# Side-chain swaps in an antibody Fv modelled against CsbD

The target was general stress protein CsbD from the Bacteroidota/Chlorobiota group, and the sequence used may represent a single domain. Its site was largely helical and centred on a short glycine-asparagine loop, with hydrophobic and basic side chains nearby. All structures and binding outcomes were computed, and none was measured.

Target sequence: MVMATEKMNEDWRRIRDQIKDIWDDADFDNKQMKRARGNFTKIVGLIHDKTEEPIEEIRRKMSAIL

Starting Fv: VH: QVQLVQSGAEVKKPGSSVKVSCKASGGSIIDSISSWVRQAPGQGLEWMGWIIPILNSTNYAQKFQGRVIITADESSNTAYMELNSLKSEDTAVYYCAKLDEYDYSRRSDNDDVLKFIWGQGTMVTVSS VL: DIVLTQTPLSLPVSLGDQASISCRSSQSLLDDDGDTNLHWYLQKPGQSPKLLIYKVSNRASGVPDRFSGSGSGTDFTLKISRVEAEDLGVYFCSQLDDDDTLTFGAGTKLELK

HC and LC denote the binder's heavy and light chains, each numbered sequentially rather than by an antibody scheme. In the starting model, HC Asp31 and HC Ile33 formed main-chain hydrogen bonds with target Phe40 and Gly38, respectively. CDR-H2 covered target Met8, Phe40 and Leu66, while CDR-H3 lay along target Thr41, Lys42 and Gly45. A script chose the swaps, and each round was built on and compared with the best design so far, the incumbent.

## Round 1: LC D98Y

Under LC D98Y, the predicted affinity of the binder did not move appreciably. The aspartate in CDR-L3 had only grazed target Arg37, whereas the tyrosine rested against target Arg35 and Gly38. HC Ile52 meanwhile lost its contact with that glycine, so the gain and loss may have cancelled. The starting design remained the incumbent.

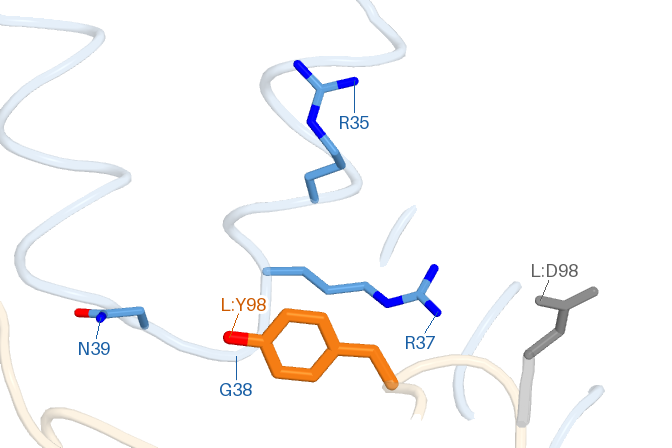
LC D98Y is shown near target Arg35, Arg37, Gly38 and Asn39, with the old binder laid onto the new pose, the old side chain in gray, the new one in orange and target residues in blue. Throughout, dashed lines are the polar contacts of just the one model drawn; some don't hold up in repeat predictions, and the text doesn't count them.

## Round 2: HC D109Q

Within the binder, HC D109Q left the modelled affinity for the target essentially unaltered. The CDR-H3 aspartate had leaned on target Gln32 and hydrogen-bonded to it, while the glutamine found no stable partner. A new backbone hydrogen bond from HC Asp111 to target Lys42 may have compensated. The swap was not kept.

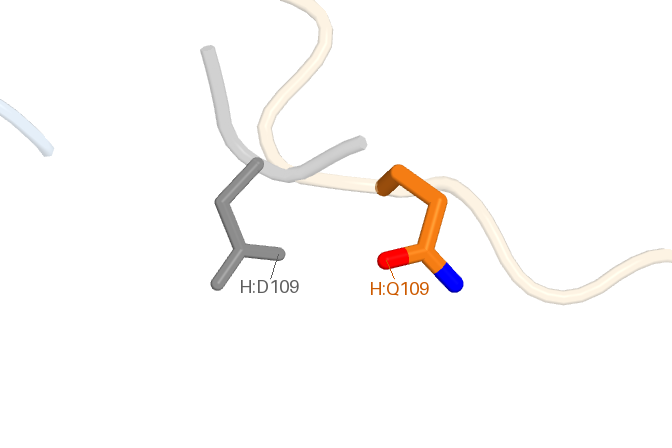
HC D109Q is shown with the old binder laid onto the new pose and no target residue near enough to draw.

## Round 3: HC D112Q

Basically, HC D112Q pushed predicted binding neither up nor down. Neutralising this CDR-H3 residue removed its salt bridge with target Lys42. Contacts appeared elsewhere, between HC Ile52 and target Met8, HC Asn59 and target Ala4, and LC Asp33 and target Arg35. The bridge therefore seemed dispensable or readily offset, and the incumbent stood.

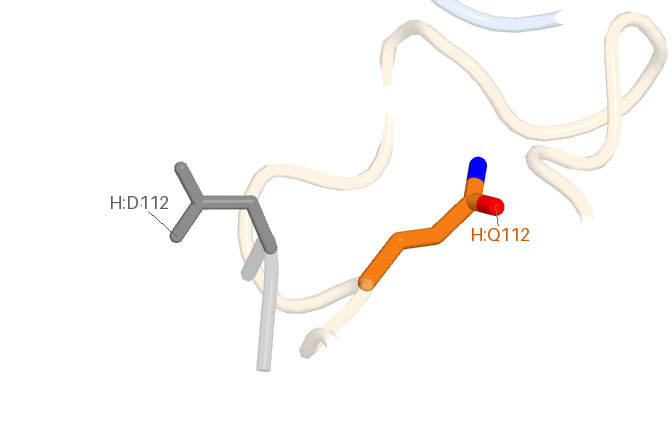
HC D112Q is shown with the old binder superposed on the new pose and no target residue within drawing range.

## Round 4: HC I52Y

Under HC I52Y, the predicted affinity moved upward. The CDR-H2 isoleucine had contacted only target Gly38. The tyrosine kept that contact, reached target Met8 and Arg37, and hydrogen-bonded to the backbone of target Arg37, Asn39 and Phe40. Separately, the HC Ser108 backbone gained a hydrogen bond to target Asp49.

Tyrosine probably suited this position because glycine leaves the main chain accessible, letting a flat ring approach and its hydroxyl find polar partners. This variant became the incumbent.

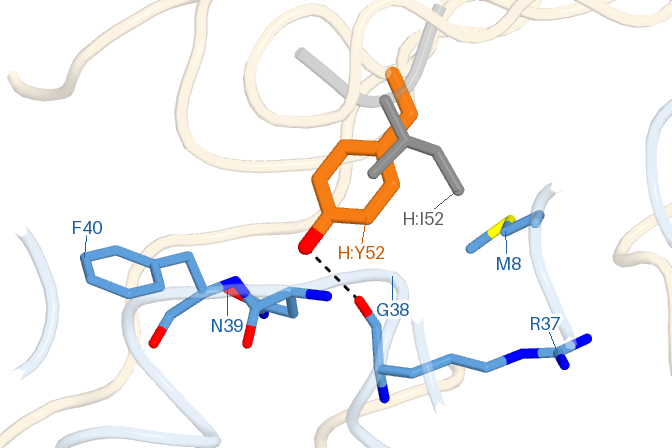
HC I52Y is shown with target Met8, Arg37, Gly38, Asn39 and Phe40.

## Round 5: HC D112Y

Within the binder, HC D112Y decreased the computed affinity for the target. In this incumbent the aspartate only brushed target Lys42, and the tyrosine made no lasting contact. Backbone hydrogen bonds from HC Ser108 to target Asp49 and from HC Asp109 to target Lys42 disappeared. Since glutamine had been tolerated in the starting design, a bulky ring disturbing CDR-H3 seemed a likelier cause than loss of charge. The swap was discarded.

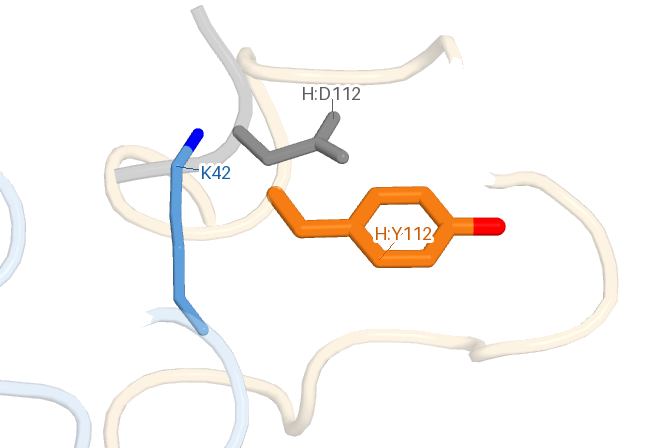
HC D112Y is shown with target Lys42.

## Round 6: HC Y102D

Basically, HC Y102D pushed predicted binding downward. This CDR-H3 tyrosine had lain across target Thr41, Lys42 and Gly45, with a backbone hydrogen bond to the threonine. The variant could not be placed reliably, so its contacts were unknown. A short, charged side chain presumably could not cover the shallow helical surface around the glycine. The tyrosine was retained.

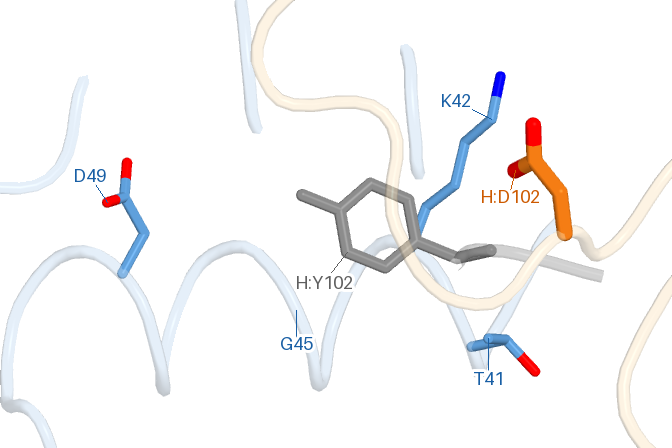
HC Y102D is shown with target Thr41, Lys42, Gly45 and Asp49.

## Round 7: HC R107S

Under HC R107S, the modelled affinity stayed about level. The CDR-H3 arginine had made marginal contact with target Asp49, and the serine had no steady partner. The hydrogen bond from HC Ser108 to target Asp49 was also lost without evident cost, suggesting that it contributed little. The incumbent was unchanged.

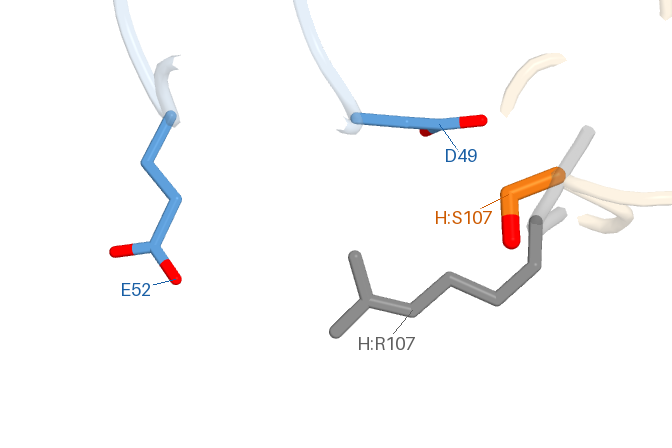
HC R107S is shown with target Asp49 and Glu52.

## Round 8: HC I54S

Within the binder, HC I54S sharply decreased the predicted affinity. The CDR-H2 isoleucine had nestled against target Phe40 and Leu66, and the serine variant yielded no trustworthy pose. A small polar side chain probably left this hydrophobic patch poorly covered. The swap was rejected.

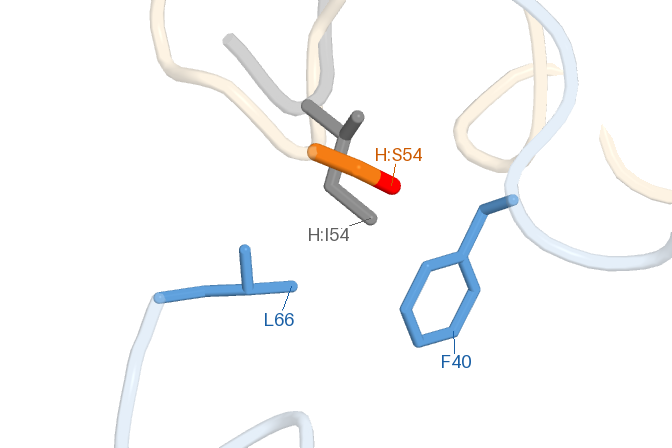
HC I54S is shown with target Phe40 and Leu66.

## Round 9: LC D35E

Basically, LC D35E left expected binding where it was. The CDR-L1 aspartate had formed a salt bridge with target Arg35, which the longer glutamate did not maintain despite its identical charge. HC Tyr104 gained a hydrogen bond to the backbone of target Thr41, while HC Ser108 lost its bond to target Asp49. The salt bridge appeared nonessential, and the swap was not carried forward.

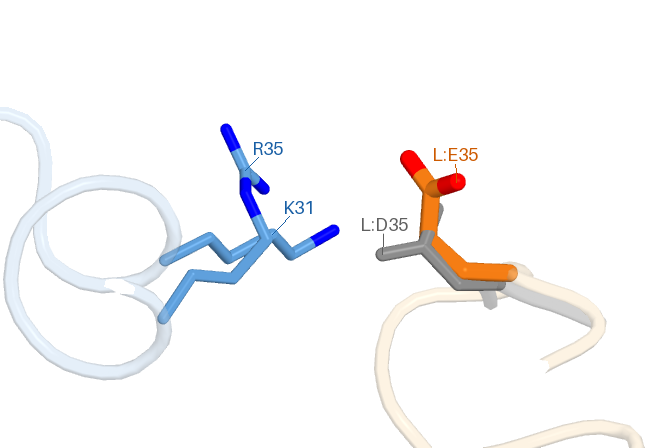
LC D35E is shown with target Lys31 and Arg35.

## Round 10: HC Y102L

Under HC Y102L, the predicted affinity moved downward. No dependable pose emerged to show whether leucine could take over the tyrosine's contacts with target Thr41, Lys42 and Gly45. With both aspartate and leucine falling short, the position appeared to need something beyond hydrophobicity, plausibly the breadth of an aromatic ring. The incumbent stood.

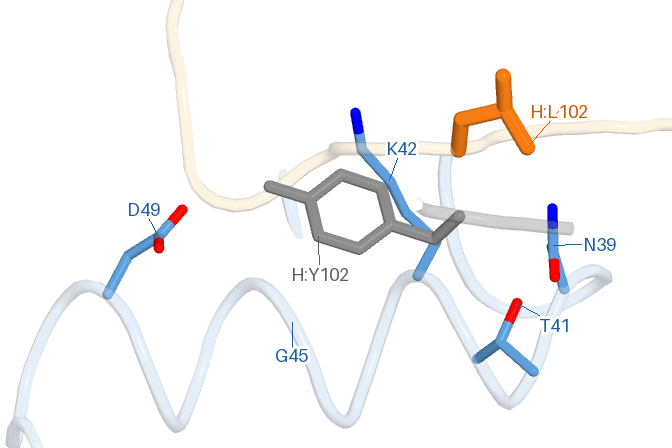
HC Y102L is shown near target Asn39, Thr41, Lys42, Gly45 and Asp49, with the variant laid onto the earlier design's pose.

## Round 11: LC D100F

Within the binder, LC D100F greatly increased the predicted affinity for the target. The CDR-L3 aspartate had scarcely reached target Arg37, whereas the phenylalanine pressed against target Met8, Arg37 and Gly38. HC Leu99 also gained contact with that glycine.

The ring probably buried nonpolar surface on the patch already engaged by HC Tyr52. The improvement came despite the loss of backbone hydrogen bonds from HC Ser108 to target Asp49 and from HC Asp109 to target Lys42. This variant became the incumbent.

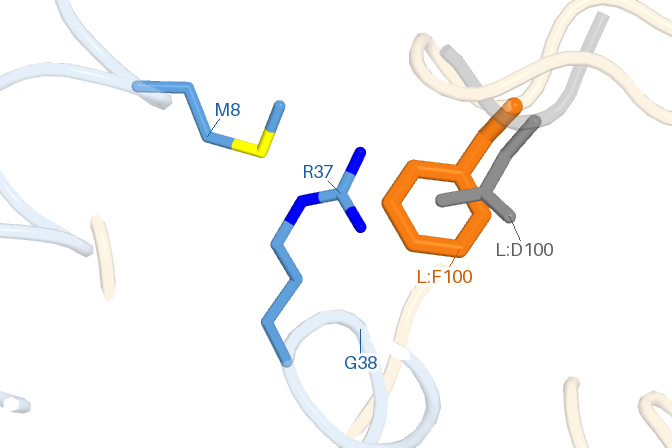
LC D100F is shown with target Met8, Arg37 and Gly38.

## Round 12: HC I54W/HC R107S/LC F100E

Basically, HC I54W/HC R107S/LC F100E pushed computed binding steeply downward. HC Trp54 kept the contacts with target Phe40 and Leu66 and extended to target Ile15, Ile43 and Met62. HC Ser107 lacked the salt bridge to target Asp49 that the arginine made in this incumbent, and LC Glu100 gave up the ring's contacts with target Met8, Arg37 and Gly38.

Given round 11, removal of the phenylalanine was the likeliest cause, although the effects could not be separated and the tryptophan's own value remained unknown. None of these swaps was kept.

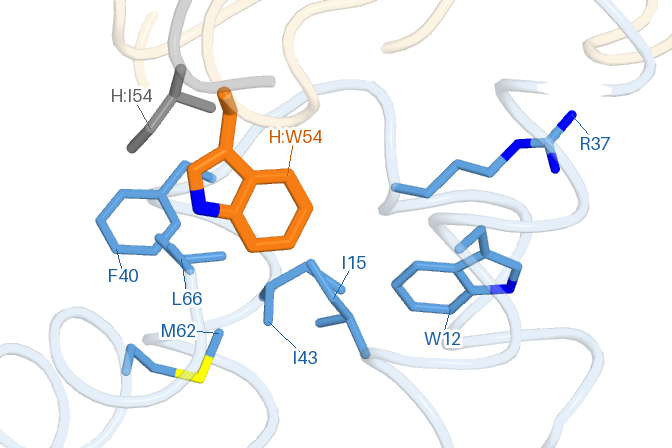
HC I54W is shown with target Trp12, Ile15, Arg37, Phe40, Ile43, Met62 and Leu66.

## Round 13: HC D31E/L99P/E101T

Under HC D31E/L99P/E101T, the predicted affinity moved upward. In CDR-H1, HC Glu31 preserved the aspartate's main-chain bond with target Phe40, its contacts with target Phe40 and Thr41, and its salt bridge with target Arg59. In CDR-H3, HC Pro99 met target Asn39, whereas the leucine had met target Gly38. HC Thr101 settled against target Thr41, which the glutamate had only skimmed.

Elsewhere, HC Tyr104 bonded to the backbone of target Thr41, the HC Asp109 backbone regained its bond to target Lys42, and HC Val113 reached target Gly38. HC Tyr52 lost its bond to target Asn39. Proline and threonine may have restrained CDR-H3 in a closer-fitting shape, but no single swap could be credited. All three entered the incumbent.

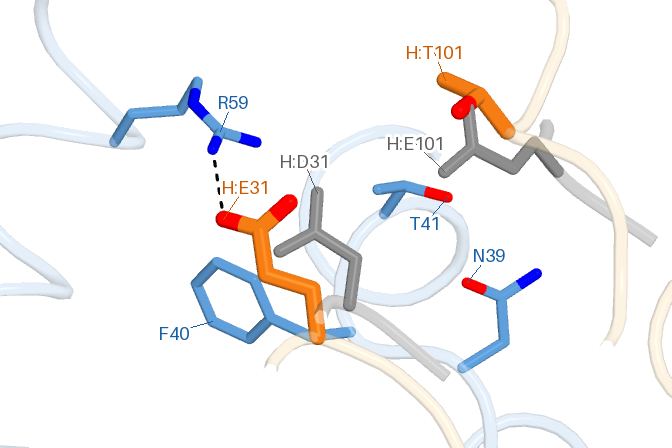
HC D31E/E101T is shown with target Asn39, Phe40, Thr41 and Arg59.

## Round 14: HC V113G

Within the binder, HC V113G did not noticeably alter the modelled affinity. The CDR-H3 valine's contact with target Gly38 gave way to a glancing approach to target Lys42. HC Thr101 left target Thr41, and HC Asp109 exchanged its hydrogen bond to target Lys42 for simple contact. A hydrogen bond from HC Ser57 to the backbone of target Ala4 and a salt bridge from HC Arg107 to target Glu52 may have balanced these losses. The valine was retained.

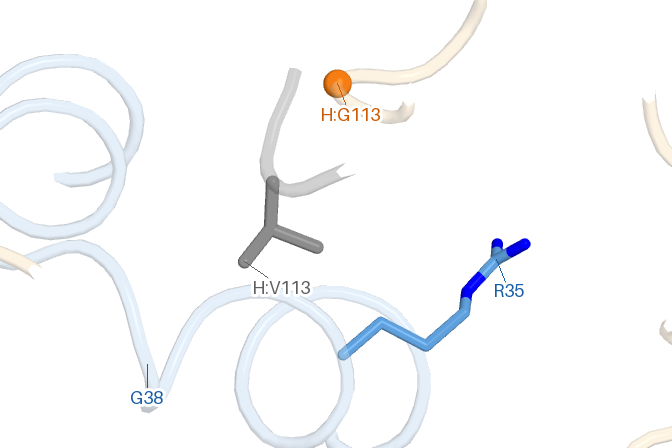
HC V113G is shown with target Arg35 and Gly38.

## Round 15: HC N110Q

Basically, HC N110Q pushed predicted binding in neither direction. The CDR-H3 asparagine had hydrogen-bonded to target Gln32, while the longer glutamine merely brushed target Lys42. As in round 2, a bond to target Gln32 seemed expendable. The incumbent was unchanged.

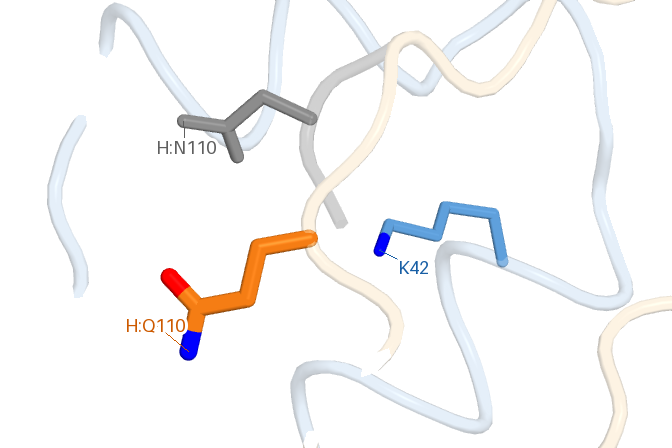
HC N110Q is shown near target Lys42, with the old binder laid onto the new pose.

## Round 16: HC E31D/S108D/D112Y

Under HC E31D/S108D/D112Y, the predicted affinity moved downward. HC Asp31 kept the main-chain bond with target Phe40 and the salt bridge with target Arg59, but no longer fitted closely against target Phe40 and Thr41. HC Asp108 lost the serine's faint contact with target Lys42, while HC Tyr112 rested on that lysine as the aspartate had.

HC Thr101 lost contact with target Thr41, and backbone hydrogen bonds from HC Tyr102 to target Thr41 and from HC Asp109 to target Lys42 disappeared, although HC Tyr52 regained its bond to target Asn39. A looser fit around target Thr41 was a plausible explanation. HC D112Y had been unfavourable alone, but its share here was not isolated. The swaps were discarded.

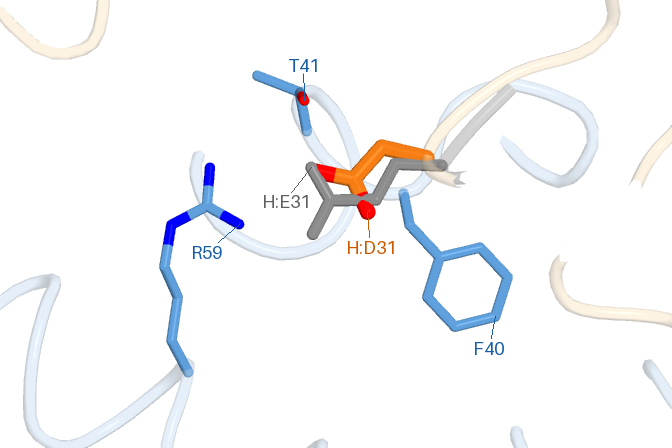
HC E31D is shown with target Phe40, Thr41 and Arg59.

## Final design and target preferences

The best design came from round 13 and carried HC D31E/I52Y/L99P/E101T with LC D100F. Its predicted binding was far better than that of the starting Fv, and its interface was modelled with confidence.

Final Fv: VH: QVQLVQSGAEVKKPGSSVKVSCKASGGSIIESISSWVRQAPGQGLEWMGWIYPILNSTNYAQKFQGRVIITADESSNTAYMELNSLKSEDTAVYYCAKPDTYDYSRRSDNDDVLKFIWGQGTMVTVSS VL: DIVLTQTPLSLPVSLGDQASISCRSSQSLLDDDGDTNLHWYLQKPGQSPKLLIYKVSNRASGVPDRFSGSGSGTDFTLKISRVEAEDLGVYFCSQLDDDFTLTFGAGTKLELK

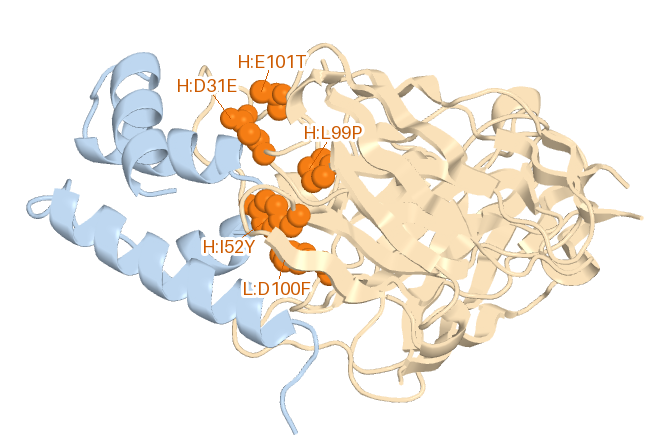
The whole final complex is shown with the target in pale blue, the binder in pale orange and the side chains that differ from the start as orange spheres.

The predictions chiefly favoured aromatic coverage of target Met8, Arg37 and Gly38, supplied by LC Phe100 and by HC Tyr52, which also hydrogen-bonded to the target backbone. They favoured a hydrophobic residue such as isoleucine at HC position 54 against target Phe40 and Leu66, and tyrosine at HC position 102 across target Thr41, Lys42 and Gly45. HC Glu31, Pro99 and Thr101 were favoured as a group, with either acidic residue at HC position 31 able to pair with target Arg59.

Several polar contacts with target Gln32, Arg35, Lys42 and Asp49 could be lost at little predicted cost, so matching charges appeared less important than covering the central loop and its flanks. The predictions argued against serine at HC position 54, aspartate or leucine at HC position 102, tyrosine at HC position 112, and an acidic side chain in place of the ring at LC position 100.